User: The target is a DUF3243 domain-containing protein from Alicyclobacillus: MGVMETFENWKQFLGEHVDRAKEAGLNQDQLANIATKVGEFLASKVDPKNPEQQLLKEMWNVADDEERRAIASIMVKMADRAH

The starting binder is this nanobody: EVQLVESGGGLVQPGGSLTLSCAASGFDFEFSPMAWYRQAPGKKRELVAGILIADIALIADSVKGRFTISRDNAKNSVYLQMNSLRAEDTAVYYCAASVLDSRRGRSIDYWGQGTLVTVSS

The predicted pose of the binder on its target:
């Protein structure tokens, strides 16, 4: 069973990364920057395992830099609340 | 079963260097946040460095510029390179992992037994 198999596992995975970054003292802008880097890695290197991930990948691929940062910021907020 | 085994601690002079290693097993290493913490006698345990997916490194301000963190997915190992060591770096260093329990939908923290680093003039 992998982290990528369900969207709920995915959100918990991201939430753990958010927690680690907050413990390191990162502020919201720094979290958004890291989240954008994670999004780029996932969009380019990881195949979607569910319809939610496929939708996110498709949105990412058409988004500009500001829109990608917004997507990443929203995902951080969702992951933070989910875990 | 999850196991984290630290090594590389020892006695070193101020200004010296050490590399700590953490061998991990029993979980999805690439996707689990990993970290080094330290605890000096009489002090709270503190985060030293963390490593996230895509090898994104997080370094505590107190050691920034002196310590770096890396990992080797082929060896399931995380490394802490400690340079320009100071007396205040003396502590037991712990490897930690946050591992997703997919059955419960939450993560569990695991800790190694620790490795002692002593910086003595």
């Amino acid at each position: 069973m992998g982290v990528m198999e369900t969207f709920e596992n995915w959100k918990q995975f991201l939430g753990e990364h958010v927690d680690r970054a907050k413990e390191a003292g990162l502020n919201q802008d720094q979290l958004a920057n890291i989240a954008t880097k994670v999004g780029e890695f996932l969009a380019s290197k990881v195949d979607p395992k569910n319809p939610e991930q496929q939708l996110l990948k498709e949105m990412w691929n058409v988004a500009d830099d500001e829109e990608r940062r917004a997507i990443a910021s929203i995902m951080v907020k969702m992951a933070d609340r989910a875990h | 079963e999850v196991q984290l085994v630290e090594s590389g601690g020892g006695l070193v002079q101020p200004g010296g260097s050490l590399t700590l290693s953490c061998a991990a097993s029993g979980f999805d290493f690439e996707f689990s946040p990993m970290a080094w913490y330290r605890q000096a006698p009489g002090k709270k345990r503190e985060l030293v460095a963390g490593i996230l997916i895509a090898d994104i490194a997080l370094i505590a301000d107190s050691v920034k510029g002196r310590f770096t963190i890396s990992r080797d997915n082929a060896k399931n190992s995380v490394y802490l390179q400690m340079n320009s060591l100071r007396a205040e770096d003396t502590a037991v260093y712990y490897c930690a992992a946050s591992v997703l329990d997919s059955r419960r939908g939450r993560s569990i923290d695991y800790w190694g037994q620790g490795t002692l680093v002593t910086v003595s003039s």

How does it sit?

Expert: It lies against a mostly helical surface. With each chain numbered sequentially, CDR1 meets target F13, E16, H17 and R20, while CDR2 covers H17, R20 and nonpolar residues including L26, I34 and F41. The framework reaches target E23 and A24, and CDR3 runs past V3, N9 and E16. All structures and binding effects here come from computation, not measurement.

User: What does P33→A do in the binder's CDR1?

Expert: It is predicted to be harmless. Proline rests against target E16 and H17, while alanine keeps only H17, so the E16 contact seems dispensable. The starting design remains the incumbent, the best so far, on which each mutant is built.

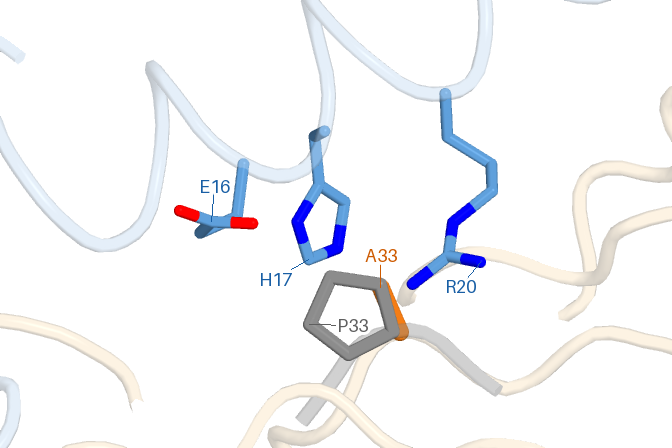
P33→A beside target E16, H17 and R20, with the old side chain gray, the new one orange and target residues blue. Dashes in these pictures mark polar contacts in a single prediction; a bond that most other predictions lack is treated as absent in the text.

User: And L52→Y in CDR2?

Expert: Predicted binding is much weaker. Leucine fits against target H17 and R20, where a tyrosine ring may be too bulky, although the mutant has no reliable pose to confirm that.

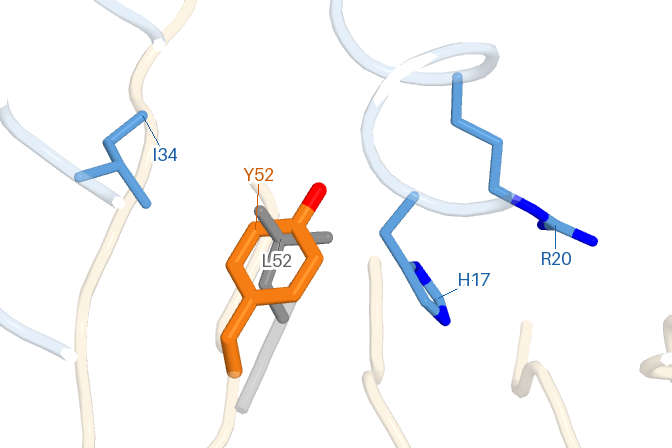
L52→Y near target H17, R20 and I34.

User: What about I56→W?

Expert: Computed binding goes down sharply. Isoleucine makes a nonpolar contact with target I34. Tryptophan cannot be placed with confidence, and plausibly needs more room than this spot offers.

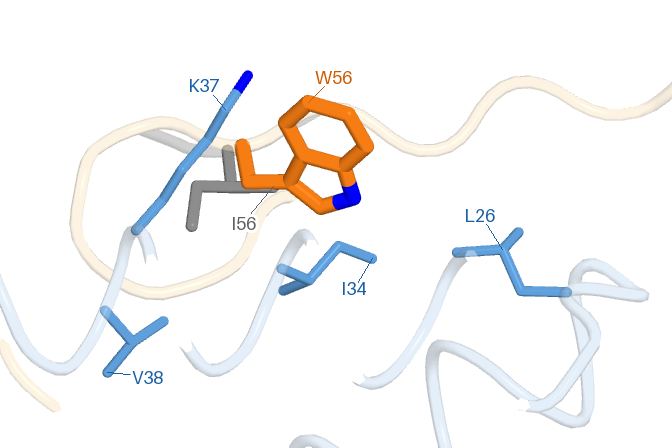
I56→W with target L26, I34, K37 and V38.

User: How does F31→L fare in CDR1?

Expert: The modelled interaction is about as strong as before. Phenylalanine lies against target F13, whereas leucine meets V3, perhaps an even trade of hydrophobic contacts. The incumbent stands.

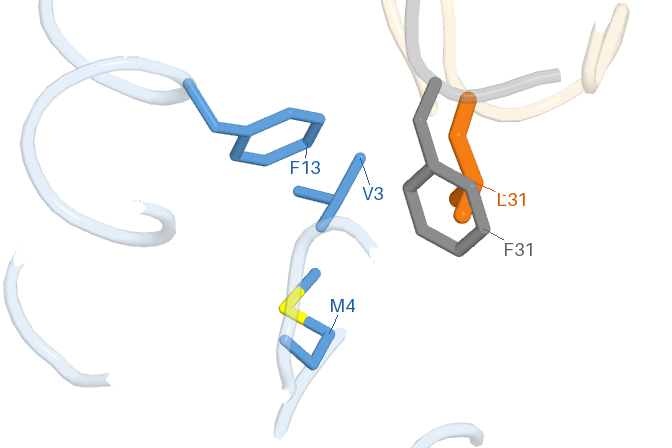
F31→L beside target V3, M4 and F13.

User: And G105→H in CDR3?

Expert: Predicted binding hardly changes. Glycine only grazes target Q12. Histidine adds a hydrogen bond to target N9, but that brings no clear gain and it is not kept.

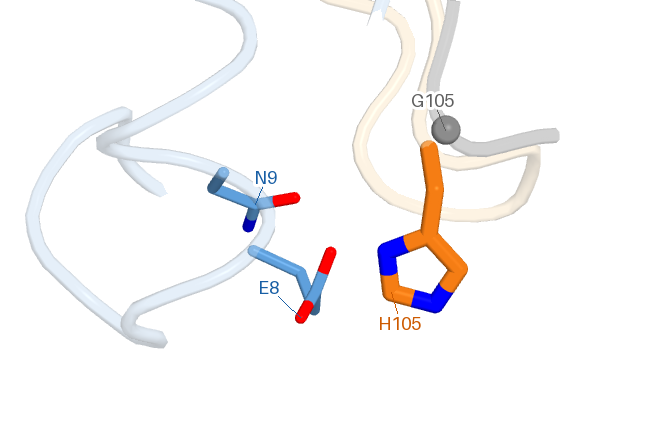
G105→H near target E8 and N9.

User: What if S102→Q and R106→N come together?

Expert: Computed binding stays level, so neither CDR3 replacement is kept. Position 102 swaps a faint touch on target N9 for contact with G2, while either residue at 106 merely skims target Q12.

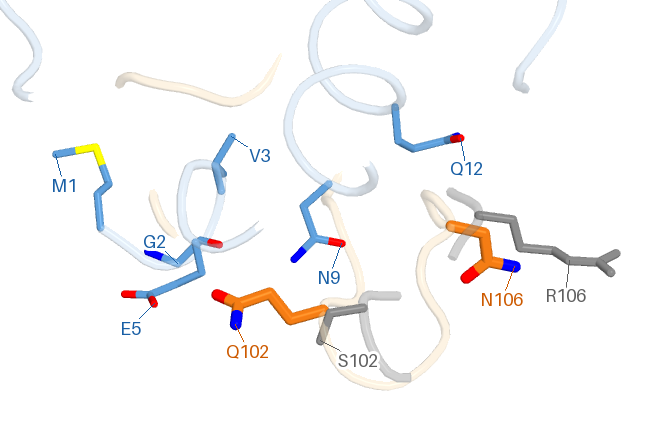
S102→Q and R106→N with target G2, N9, Q12 and their neighbours.

User: How about F31→H with A54→V?

Expert: The pair is predicted to be harmful. Binder F31 and A54 meet target F13 and F41 respectively, and the mutant's placement is uncertain. Histidine may be too polar or valine too large, but their effects cannot be separated.

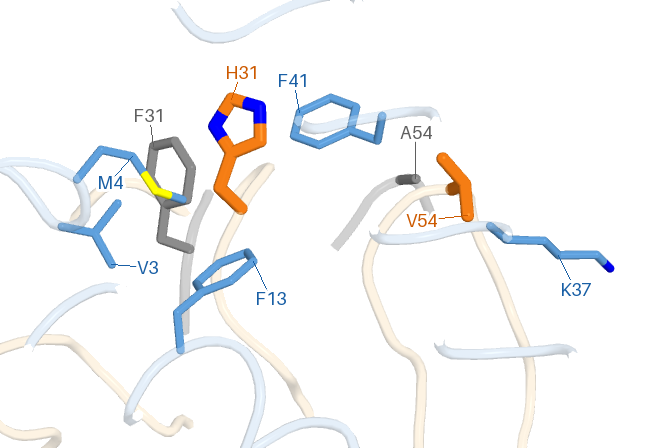
F31→H and A54→V among target V3, M4, F13, K37 and F41.

User: What does L52→S do?

Expert: The modelled interaction gets far weaker, with no dependable pose. Small, polar serine probably cannot cover target H17 and R20 as leucine does. Since tyrosine also fares badly, the site seems to need a medium-sized hydrophobic side chain.

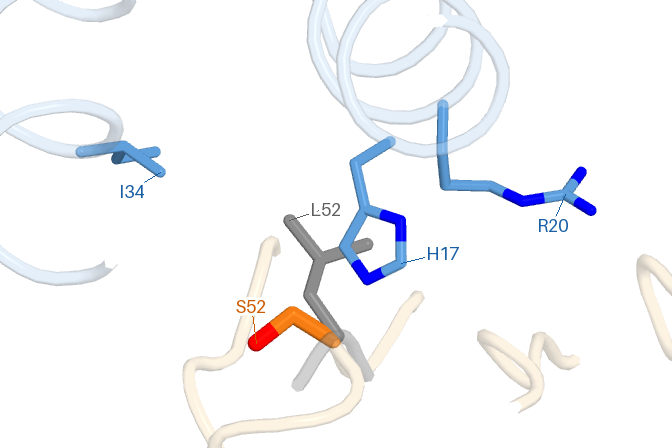
L52→S laid onto the incumbent's pose, with target H17, R20 and I34.

User: And G105→N?

Expert: Predicted binding is stronger, making this mutant the incumbent. Where glycine scarcely reached target Q12, asparagine rests on E8 and hydrogen-bonds to N9 and to the backbone of E8 and N9. Histidine lacked those backbone bonds, which suggests the compact amide suits this helix better. Binder S102 also gains hydrogen bonds to target G2 and N9, while binder S98 loses its bond to R20.

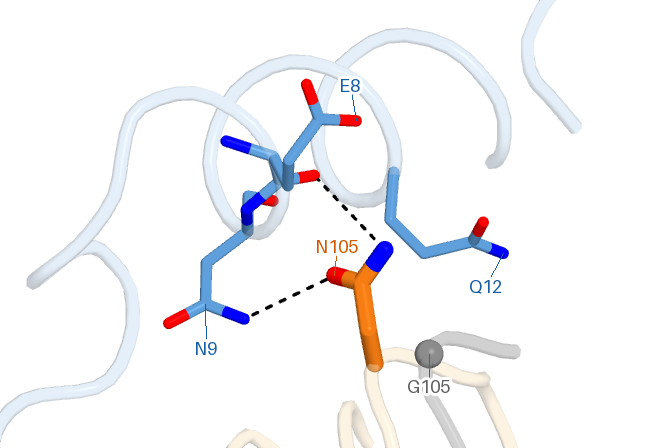
G105→N beside target E8, N9 and Q12.

User: With N105 in place, what about I53→V in CDR2?

Expert: Computed binding goes up, and V53 joins the incumbent. Valine keeps target F13, H17 and F41 but gives up V38 and a backbone hydrogen bond to H17. Those losses do not explain a gain. The smaller side chain may let the binder settle differently: its E30 now forms a salt bridge with target K45, its F31 reaches F41 and its L100 reaches M4.

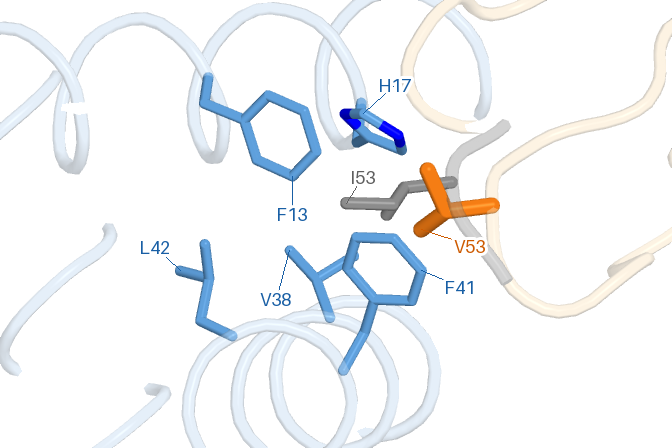
I53→V among target F13, H17, V38, F41 and L42.

User: What happens with the charge reversal R106→E?

Expert: It is predicted to be neutral. Both side chains only brush target Q12, so charge here appears to matter little. Arginine stays.

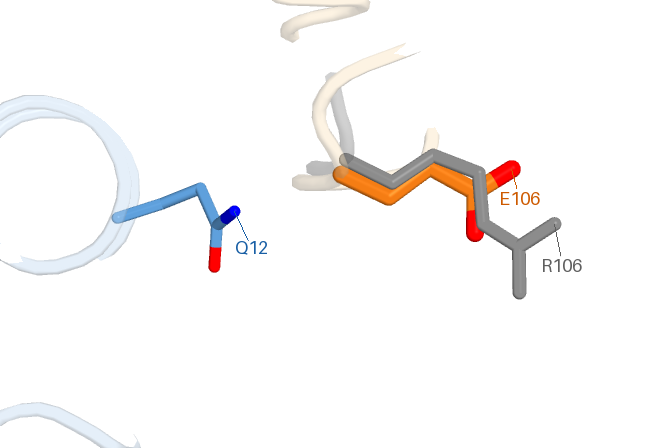
R106→E near target Q12.

User: And L58→Q in CDR2?

Expert: Predicted binding is far weaker. Leucine nestles against target R20, A24 and L26, a largely nonpolar patch. The mutant has no trustworthy pose, but burying a polar amide there would probably be costly.

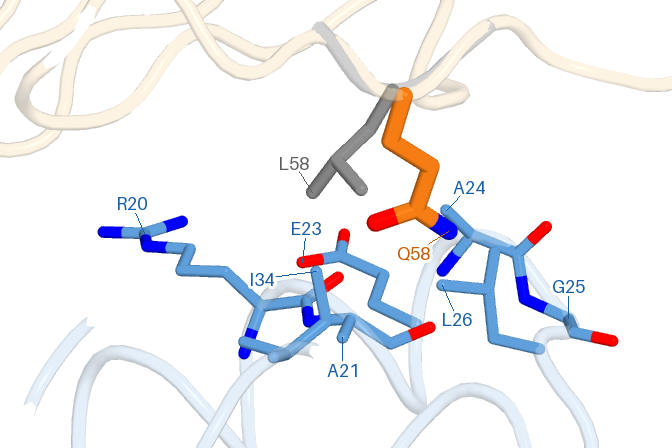
L58→Q laid onto the incumbent's pose, with target R20, A21, A24, L26 and their neighbours.

User: How do L100→Y and S102→A do together?

Expert: The modelled interaction gets weaker. Tyrosine retains leucine's contacts with target M4 and Q12, adds F13 and hydrogen-bonds to N9, while alanine loses the bond from serine's backbone to N9. Elsewhere, binder F31 leaves target F13, and framework Y37 and L47 lose their hydrogen bond and packing, respectively, with target E23. These losses may outweigh the gains, though neither replacement can be blamed alone.

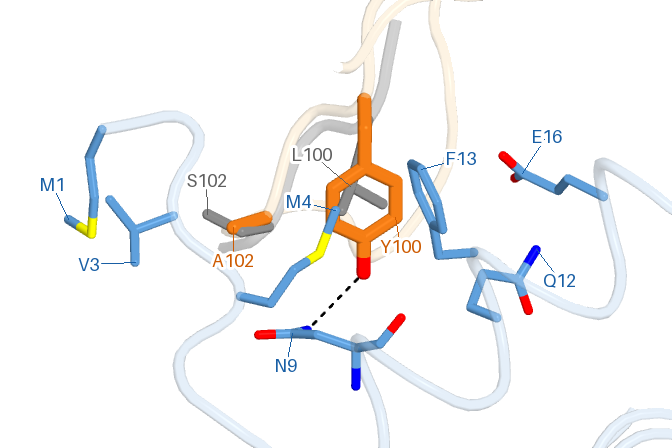
L100→Y and S102→A with target M4, N9, Q12, F13 and nearby residues.

User: What about F31→W?

Expert: Computed binding goes down. Tryptophan keeps phenylalanine's contacts with target F13, F41 and V46 and adds M1, L42 and K45, so its own contacts do not explain the drop. The larger ring may shift the binder, whose L100 loses target M4 and whose D109 loses a salt bridge to R20.

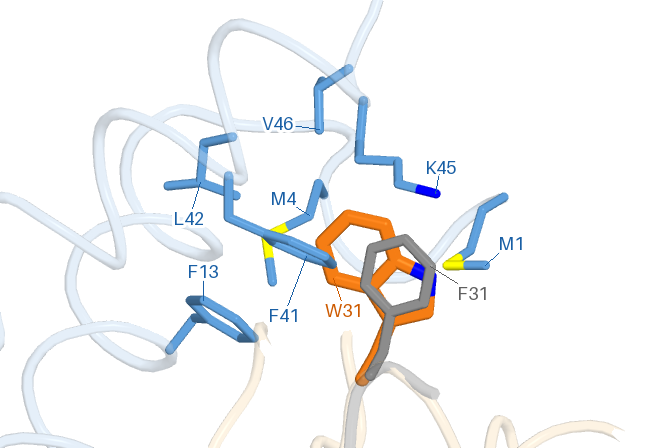
F31→W among target F13, F41, K45, V46 and their neighbours.

User: And S107→T in CDR3?

Expert: Predicted binding is essentially unchanged. Threonine leans on target E16 as serine does and adds a hydrogen bond to Q12, which may only replace bonds to water. The incumbent keeps serine.

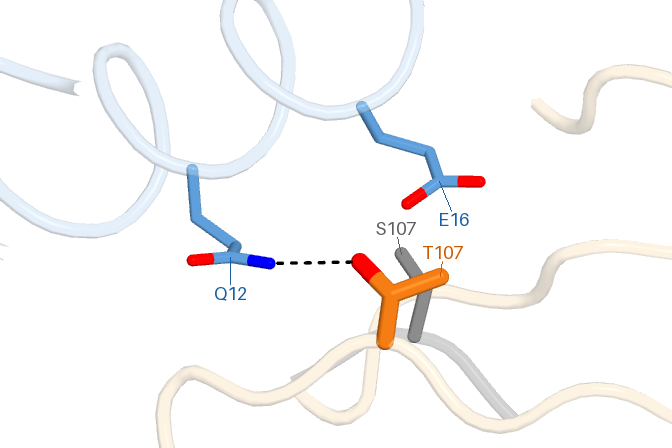
S107→T beside target Q12 and E16.

User: What does S107→D with D109→R give?

Expert: The pair is predicted to be helpful, and both enter the incumbent. D107 keeps the contact with target E16, despite their like charges, and hydrogen-bonds to Q12. Position 109 escapes repulsion from target E16 but trades a salt bridge with R20 for a like-charge approach. Binder N105 gains hydrogen bonding to the backbone of target E8. These mixed contacts do not readily explain the gain, and neither replacement is tested alone.

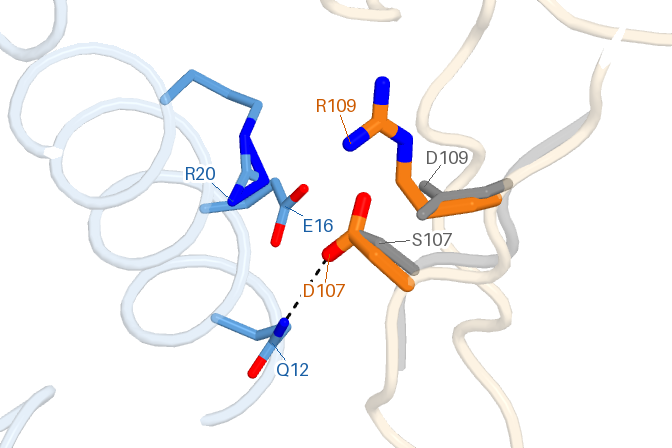
S107→D and D109→R near target Q12, E16 and R20.

User: And S98→D with R106→N?

Expert: Computed binding falls steeply. Binder S98 touches and hydrogen-bonds to target E16, whereas aspartate forms a salt bridge with R20 instead. Further along CDR3, S102 and N105 lose hydrogen bonds to target N9 and E8 respectively. Position 106 still hardly meets Q12 and has tolerated changes before, so an acid near E16 is the likelier cause, though no mutant isolates it.

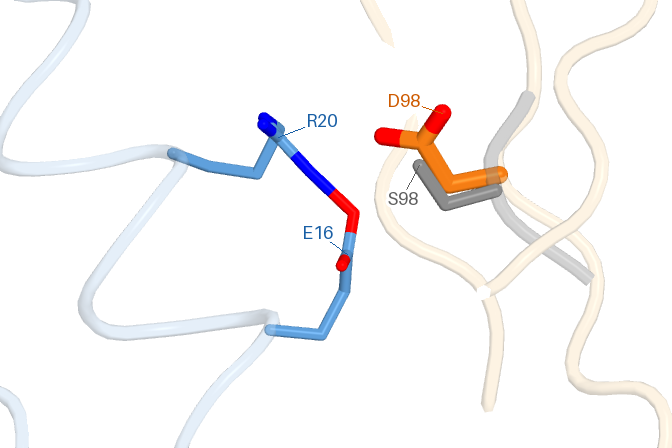
S98→D beside target E16 and R20.

User: Which design comes out best overall?

Expert: The incumbent carrying I53→V, G105→N, S107→D and D109→R, whose predicted binding is much stronger than the starting design's: EVQLVESGGGLVQPGGSLTLSCAASGFDFEFSPMAWYRQAPGKKRELVAGILVADIALIADSVKGRFTISRDNAKNSVYLQMNSLRAEDTAVYYCAASVLDSRRNRDIRYWGQGTLVTVSS

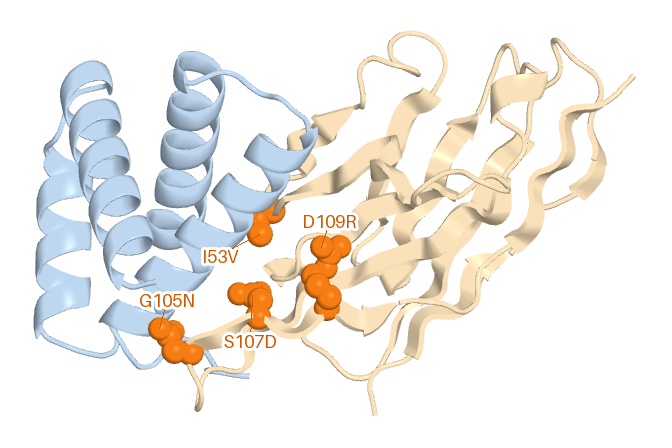
The final complex, with the target pale blue, the binder pale orange and side chains that differ from the start as orange spheres.

User: So what does this target want from a binder?

Expert: The predictions favor moderately sized aliphatic side chains in CDR2: L52 against target H17 and R20, V53 against F13, H17 and F41, I56 near I34 and K37, and L58 against A24 and L26. In CDR1, phenylalanine at 31 suits the hydrophobic patch around target F13, with leucine tolerated in the starting design.

In CDR3 they favor polar contacts, particularly asparagine at 105 reaching the backbone of target E8 and N9, and probably serine at 98 beside E16. Binder D107 and R109 are favored as a pair, while position 106 is permissive.

They argue against large aromatics at binder positions 52 and 56, tryptophan at 31, polar side chains at 52 and 58, and probably an acid at 98. Added contacts alone do not ensure stronger predicted binding, especially when others are lost across the interface.